Side-chain swaps in a minibinder against a MIP18 family-like protein

The target is the MIP18 family-like domain-containing protein from the Parcubacteria group, possibly a single domain of it.

Target sequence: MLQLSDLLSRFKGISNTEKIKKEVAGQEITTIIGVPVTYQQIAISKNTLILKVQPIIKSEVMLKKEELLQKIKNIPGLEHITSIQ

Starting binder: HRLSREEIRREIDRFAREADEYQREREDEYRRLLEAALEFLEEQPGSEEEKREKRREYLAWYIDSMKAIEEMRRIIDEYIALLRELLEELERQ

This is the structural model for those sequences.
């Protein structure tokens, strides 16, 4: 039983979607904000999408936060994102 | 106290269902993410060579991901089958 539980835990730990999700999210943000945002400028922490961008860009993002959140929630694997920082 | 053979059987069946659900959810998520990534790629500016290279990258990621899921699932299924066979043998006593 312990080995089966360990195997299932390792199965659930298979994930390699992080870069792809960030690339798609960055493309959506670029489209709406008009300024390039790369996957390296995006971090995901629990329910929050964190943008490593200049303050001027951050201000524009916050003005359009609700529109951005709607688009980001449509990205498979990011349906749980409820906040942008 | 030891769990009854029936309780152990139910636990094994629960793990099998959990593996089924996780696999289906992950395969669906990966397929939908591939589709989204390819759609956005085709709409971006850039040379056709850059897009072809990126498309190959996304497809390679998808193929490798499906292989990883299938291999891990095969290992889990083999172990579950072994445990079920052992329980059956004990029940024949």
């Amino acid at each position: 039983m312990l080995q089966l539980s360990d195997l299932l835990s390792r199965f659930k730990g298979i994930s390699n979607t992080e870069k792809i999700k960030k690339e798609v999210a960055g493309q959506e943000i670029t489209t709406i904000i008009g300024v390039p945002v790369t996957y390296q400028q995006i971090a995901i922490s629990k329910n929050t999408l964190i943008l490593k961008v200049q303050p001027i860009i951050k201000s524009e993002v916050m003005l359009k936060k609700e529109e951005l959140l709607q688009k980001i929630k449509n990205i498979p694997g990011l349906e749980h994102i409820t906040s942008i920082q | 106290h030891r769990l009854s053979r029936e309780e152990i059987r139910r636990e094994i069946d629960r793990f099998a269902r959990e593996a089924d659900e996780y696999q289906r959810e992950r395969e669906d998520e990966y397929r939908r993410l591939l589709e989204a990534a390819l759609e956005f790629l085709e709409e971006q500016p850039g040379s056709e060579e850059e897009k072809r290279e990126k498309r190959r990258e996304y497809l390679a990621w998808y193929i490798d991901s499906m292989k990883a899921i299938e291999e891990m699932r095969r290992i889990i299924d083999e172990y579950i089958a072994l445990l079920r066979e052992l329980l059956e043998e004990l029940e024949r006593q």

Every structure here, and every verdict on whether binding rose or fell, was computed rather than measured.

The first mutant, E18D/L33N/F40Y/E57N, had a far lower predicted affinity than the starting binder, which remained the incumbent. It could not be placed reliably on the target. The binder's Leu33, on its first helix, had nestled among target Thr17, Ile20, Lys21 and Pro76, a largely nonpolar setting that probably suited asparagine poorly. The swaps also altered the binder's Glu18 and Glu57, which had formed salt bridges with target Lys12 and Lys19, so no single cause stood out.

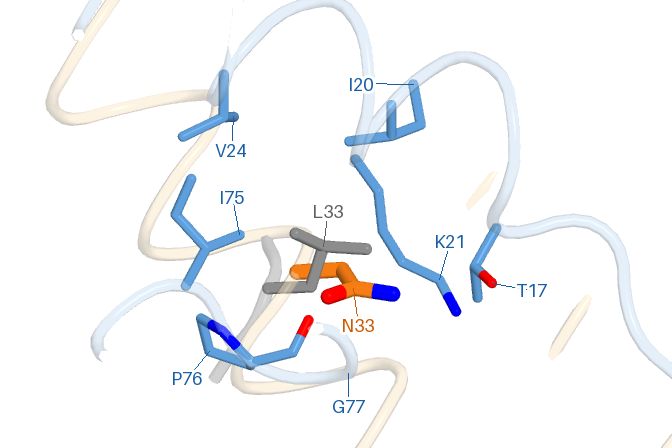
L33N, overlaid on the earlier pose near target Thr17, Ile20, Lys21 and Pro76, with the old side chain gray, the new one orange and target residues blue. In every panel, a dashed line is a polar contact in that particular model; the discussion ignores those that don't recur across predictions.

A19F/Y22L/L33V/A36W left the modelled hold on the target far looser than the incumbent's, again without a trustworthy pose. The binder's Tyr22 had lain against target Phe11 and Lys12 and hydrogen-bonded to the nearby backbone, which a leucine side chain cannot do. Valine shortened the reach of position 33, while large rings replaced the binder's alanines beside target Phe11 and Pro76. Lost contacts and crowding were both plausible.

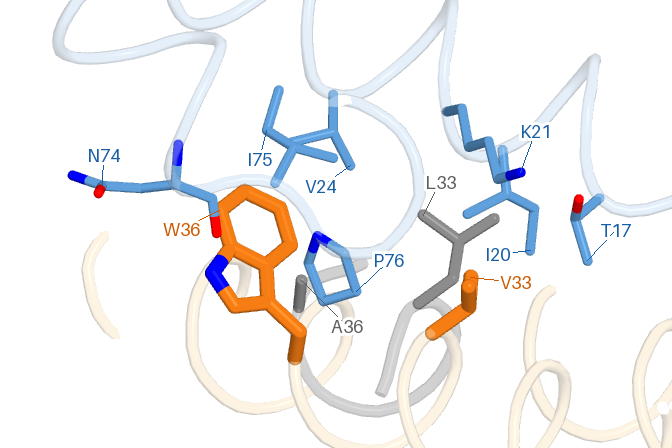
L33V and A36W, with target Ile20, Lys21, Val24 and Pro76.

The prediction was that E11H/Q44R/M72E weakened binding, so the incumbent stayed. On the binder's second helix, Met72 had rested against target Leu7, Arg10, Phe11 and Ile14; glutamate kept only Phe11, and its charge probably suited that greasy surface badly. Arg44, in the binder's loop, only grazed target Gln27, where glutamine had made fuller contact. The binder's new His11, however, reached target Met1 and hydrogen-bonded to the backbone of Leu2.

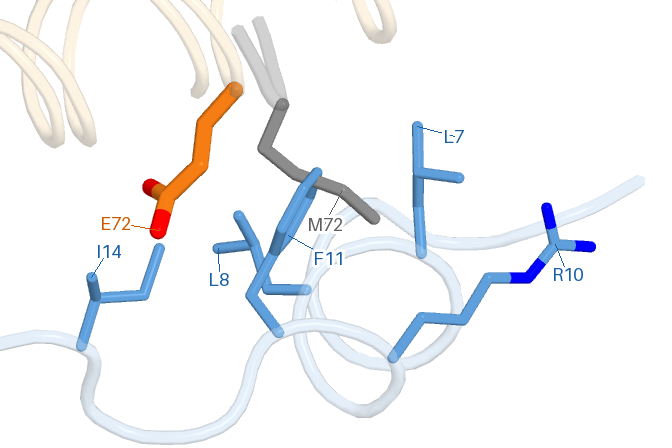
M72E, with target Leu7, Arg10, Phe11 and Ile14.

E18W/R32A/I76Y was computed to impair binding severely relative to the incumbent, and it yielded no dependable pose. The binder's Glu18 and Arg32 had paired with target Lys12 and Glu79, and neither replacement carried a charge. Tyrosine also brought a bulky ring to where the binder's Ile76 had fitted against target Leu7 and Phe11. Any of these might have unsettled the complex.

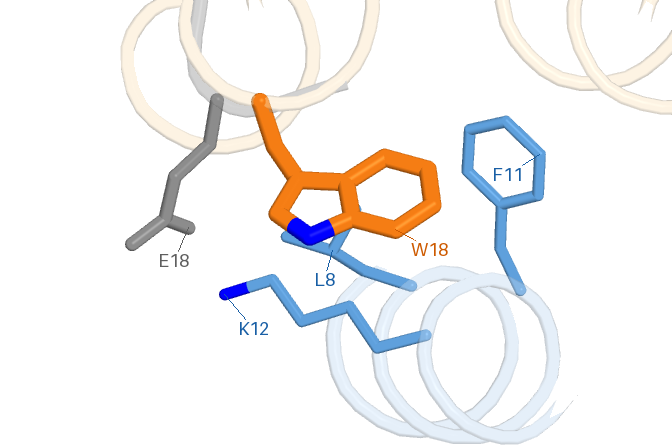
E18W, overlaid on the earlier pose beside target Leu8, Phe11 and Lys12.

By the model's reckoning, E11H/R14K/A36Y was a far stronger binder than the incumbent, and all three swaps were carried forward. The binder's Ala36 had scarcely reached target Pro76. Tyrosine spread across target Val24, Asn74, Ile75 and Pro76 and hydrogen-bonded to Glu28, apparently filling vacant space with its ring while finding a partner for its hydroxyl. The binder's His11 again engaged target Met1 and Leu2, and its Lys14 brushed target Gln3. Tyr36 looked the likeliest contributor, though it was not tested alone.

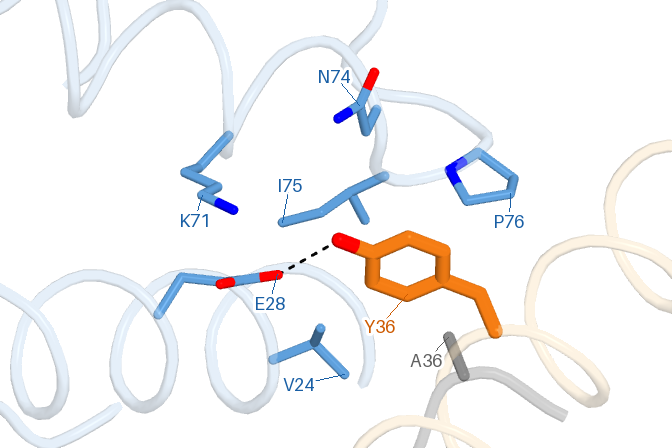
A36Y, with target Val24, Glu28, Asn74, Ile75 and Pro76.

Judged against the new incumbent, the Y36L/W61T/S65A mutant's predicted hold was looser, and it was dropped. The binder's Leu36 kept target Val24 and Ile75 but lost Asn74, Pro76 and the bond to Glu28, suggesting that a nonpolar side chain alone could not stand in for tyrosine. On the binder's second helix, Thr61 kept the tryptophan's neighbors but not its hydrogen bond to target Thr17, and Ala65 gave up a hydrogen bond to target Ser15.

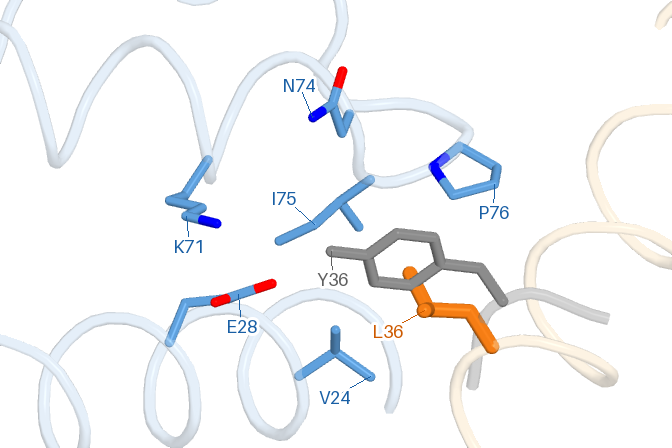
Y36L, with target Val24, Glu28, Asn74, Ile75 and Pro76.

Mutant W61I/I75V had a higher predicted affinity and became the incumbent. The binder's Ile61 covered target Asn16, Thr17 and Ile20 as tryptophan had, without the hydrogen bond to Thr17, and its Val75 kept contact with target Phe11. Elsewhere, the binder's Tyr58 regained a hydrogen bond to target Glu23, while its Leu33 and Phe40 picked up target Thr17 and Val24. The smaller side chains may have let the helices settle more closely.

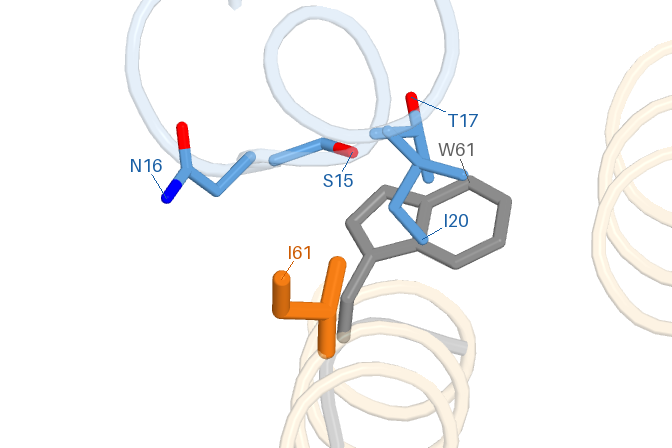
W61I, with target Ser15, Asn16, Thr17 and Ile20.

Y36M/I76W left the computed hold far looser than the incumbent's. Like leucine, methionine at binder position 36 reached only target Val24 and Ile75 and lost the bond to Glu28. The binder's Trp76 touched target Gln3 and Leu7 as well as the isoleucine's partner, Leu4, but the wider contact did not rescue the mutant. The result fitted a preference for tyrosine at 36, although the tryptophan may also have been too bulky.

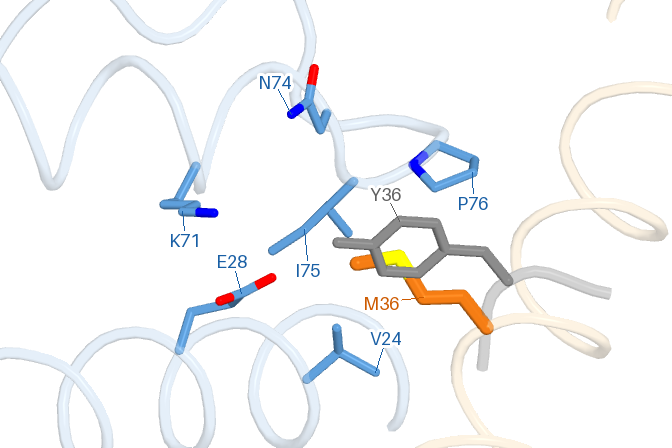
Y36M, with target Val24, Glu28, Asn74, Ile75 and Pro76.

The model expected R5A/F40V/Y58W to weaken binding greatly, and the incumbent stood. The binder's Tyr58 had leaned on target Ile20 and hydrogen-bonded to Glu23; tryptophan touched both and added Val24, but lost the bond. The binder's Phe40 had covered target Val24, Gln27 and Glu28, whereas valine only skimmed Gln27 and Glu28. Binder position 5 made no lasting contact either way, so the loss probably arose at 58, 40 or both.

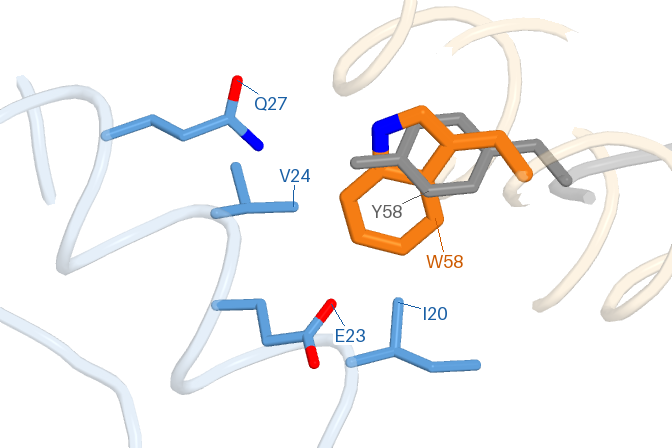
Y58W, with target Ile20, Glu23, Val24 and Gln27.

E29Y/Q44L/Y79I was predicted to impair binding and was set aside. The binder's Tyr29 lay against target Thr17, Pro76 and Gly77 but forfeited the glutamate's salt bridge to Lys21. Its Leu44 touched target Gln27 without the glutamine's hydrogen bond. Its Ile79 met target Leu7 instead of bonding to the Leu2 backbone, and its His11 lost hold of that backbone too. Each swap traded a polar link for simple contact, apparently a poor exchange.

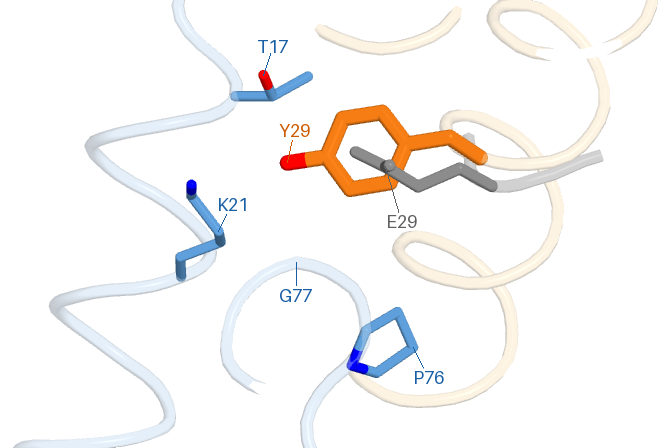
E29Y, with target Thr17, Lys21, Pro76 and Gly77.

By the model's reckoning, E29L/A37S/Y58M was a far weaker binder than the incumbent. The binder's Leu29 touched target Pro76 but could not pair with Lys21, and its Met58 lost both target Ile20 and the hydrogen bond to Glu23. Its Ser37, replacing an alanine that had made little contact, hydrogen-bonded to target Gln27. The whole binder shifted, and its His11 let go of the target's Leu2 backbone, hinting that the lost polar links had helped position it.

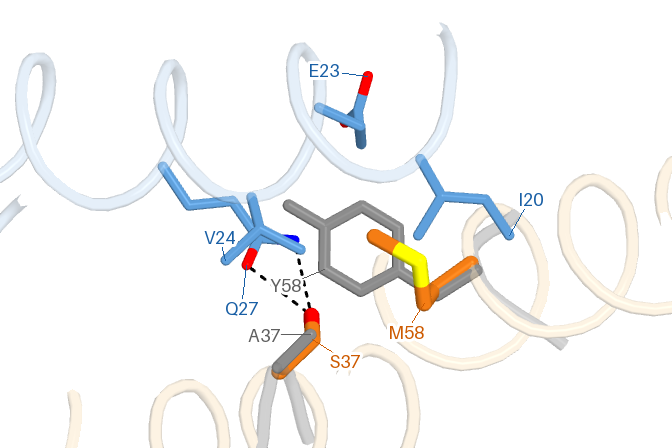
Y58M and A37S, with the old binder overlaid on the new pose beside target Ile20, Glu23, Val24 and Gln27.

Judged against the incumbent, the E18G/A19I/E29R/L33R mutant's predicted hold was far looser, and no credible pose emerged. Arginines replaced the binder's Glu29 and Leu33, both of which had contacted target Lys21, so charge repulsion was a reasonable suspect. Binder positions 18 and 19 had only brushed target Leu4, although glycine can destabilize a helix wherever it faces.

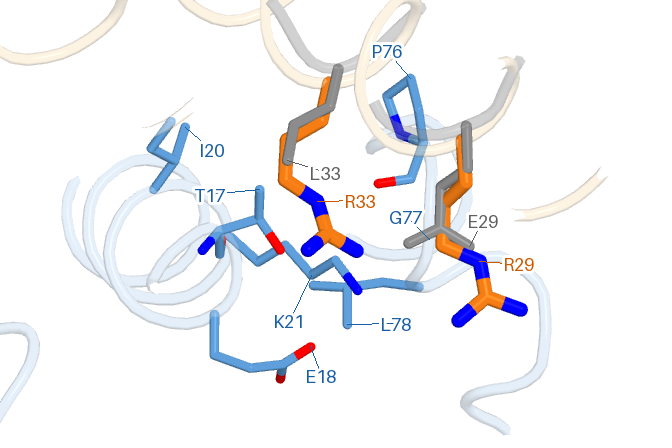
L33R and E29R, overlaid on the earlier pose near target Thr17, Ile20, Lys21 and Pro76.

Mutant I8G/F15Y/L33K/E57I had a far lower predicted affinity than the incumbent and could not be placed with any certainty. The binder's Ile8 had touched target Met1, and its Phe15 had rested on target Gln3, Leu4 and Leu7, where an added hydroxyl might have been awkward. E57I removed the acid that paired with target Lys19. Every replacement of the binder's Leu33 had now come with an unreliable pose, suggesting that leucine mattered, though other swaps always accompanied it.

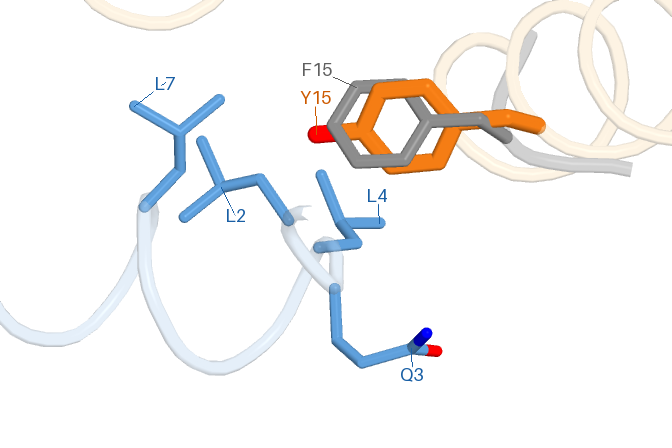
F15Y, overlaid on the earlier pose beside target Leu2, Gln3, Leu4 and Leu7.

F15I/F40V/S65A/A68I left the modelled hold tighter, and this mutant became the incumbent. The binder's Ile68 added target Ser15 to the alanine's contact with Ile14, and its Ile15 kept target Gln3 and Leu4 while releasing Leu7. Nearby, the binder's Lys14 gained a hydrogen bond to target Gln3, and its Ile76 reached target Leu8. The binder's Val40 kept only target Gln27, and its Ala65 lost the bond to target Ser15. Both of those swaps had appeared in weaker mutants, whose other swaps now looked more suspect.

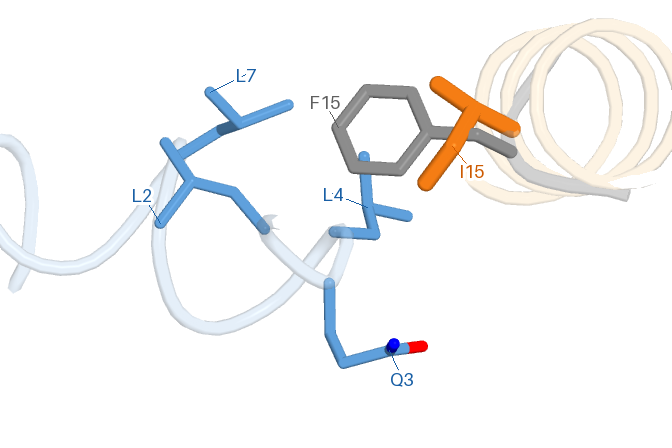
F15I, with target Leu2, Gln3, Leu4 and Leu7.

The prediction was that Y58W/M72E weakened binding greatly, leaving the incumbent in place. The binder's Trp58 spread over target Ile20, Glu23, Val24 and Gln27 but exchanged the hydrogen bond to Glu23 for one to Gln27. The binder's Lys54 and Glu57 also lost their salt bridges to target Glu23 and Lys19. Its Glu72 kept the methionine's neighbors, target Leu8 and Phe11, but set a charge against them. Touching more of the target evidently did not guarantee a better fit.

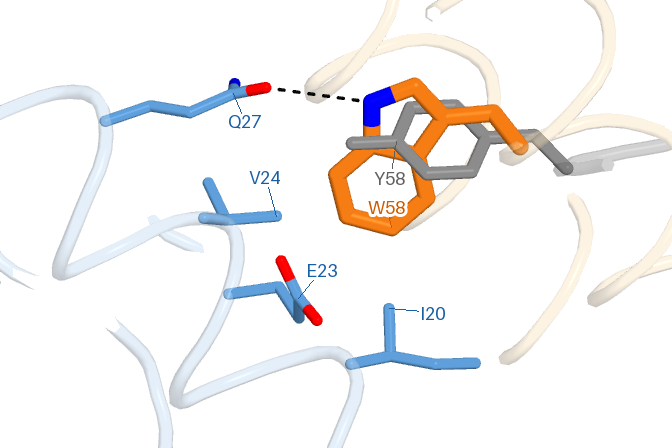
Y58W, with target Ile20, Glu23, Val24 and Gln27.

E18I/Y30G/V40L/I61Q was computed to impair binding severely and was not kept. The binder's Gly30 lost the tyrosine's contact with target Thr17, and its Gln61 left target Asn16 and Thr17 for Lys19, keeping Ile20. The binder's Ile18 reached target Leu8 and its Leu40 added target Val24 and Glu28, but the pose shifted and the binder lost its links to target Met1, Leu2 and Gln3. Uncovering Thr17 from both helices may have allowed that slip.

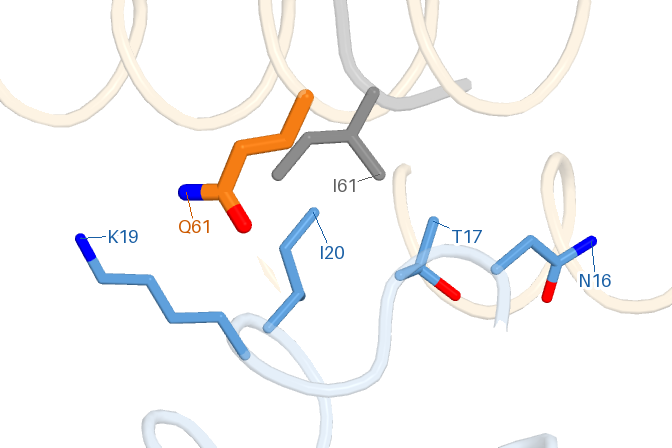
I61Q, with target Asn16, Thr17, Lys19 and Ile20.

The best design overall was therefore E11H/R14K/F15I/A36Y/F40V/W61I/S65A/A68I/I75V, predicted to bind far more strongly than the starting binder, with a confidently modelled interface.

Final binder: HRLSREEIRRHIDKIAREADEYQREREDEYRRLLEYALEVLEEQPGSEEEKREKRREYLAIYIDAMKIIEEMRRVIDEYIALLRELLEELERQ

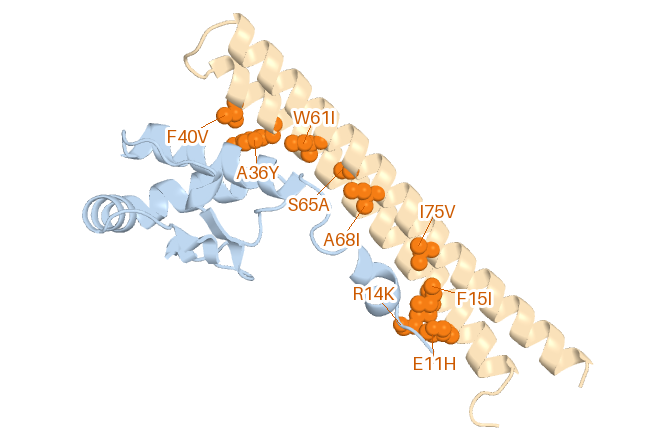
The final complex, with the target pale blue, the binder pale orange and the side chains that differ from the start as orange spheres.

Although swaps were never tested singly, the predictions favored a consistent arrangement. At the center, they favored the binder's Leu33 against target Ile20 and Lys21, its Tyr30 and compact, nonpolar Ile61 over target Thr17, and two tyrosines that combined ring contact with a hydrogen bond to an acid. These were the binder's Tyr36, reaching target Glu28 across Val24, Ile75 and Pro76, and its Tyr58, reaching target Glu23 beside Ile20.

Along target Leu4, Leu8, Phe11 and Ile14, they favored moderately sized nonpolar side chains: the binder's Ile15, Ile68, Met72, Val75 and Ile76. The binder's His11, Lys14 and Tyr79 supplied hydrogen bonds to the target's N-terminal end, while its Glu29, Arg32, Lys54 and Glu57 paired with target Lys21, Glu79, Glu23 and Lys19, respectively. The predictions argued against charge at binder positions 33 and 72, large rings at 76, replacing the tyrosines at 36 and 58, and giving up a salt bridge or well-placed hydrogen bond merely to touch more of the target.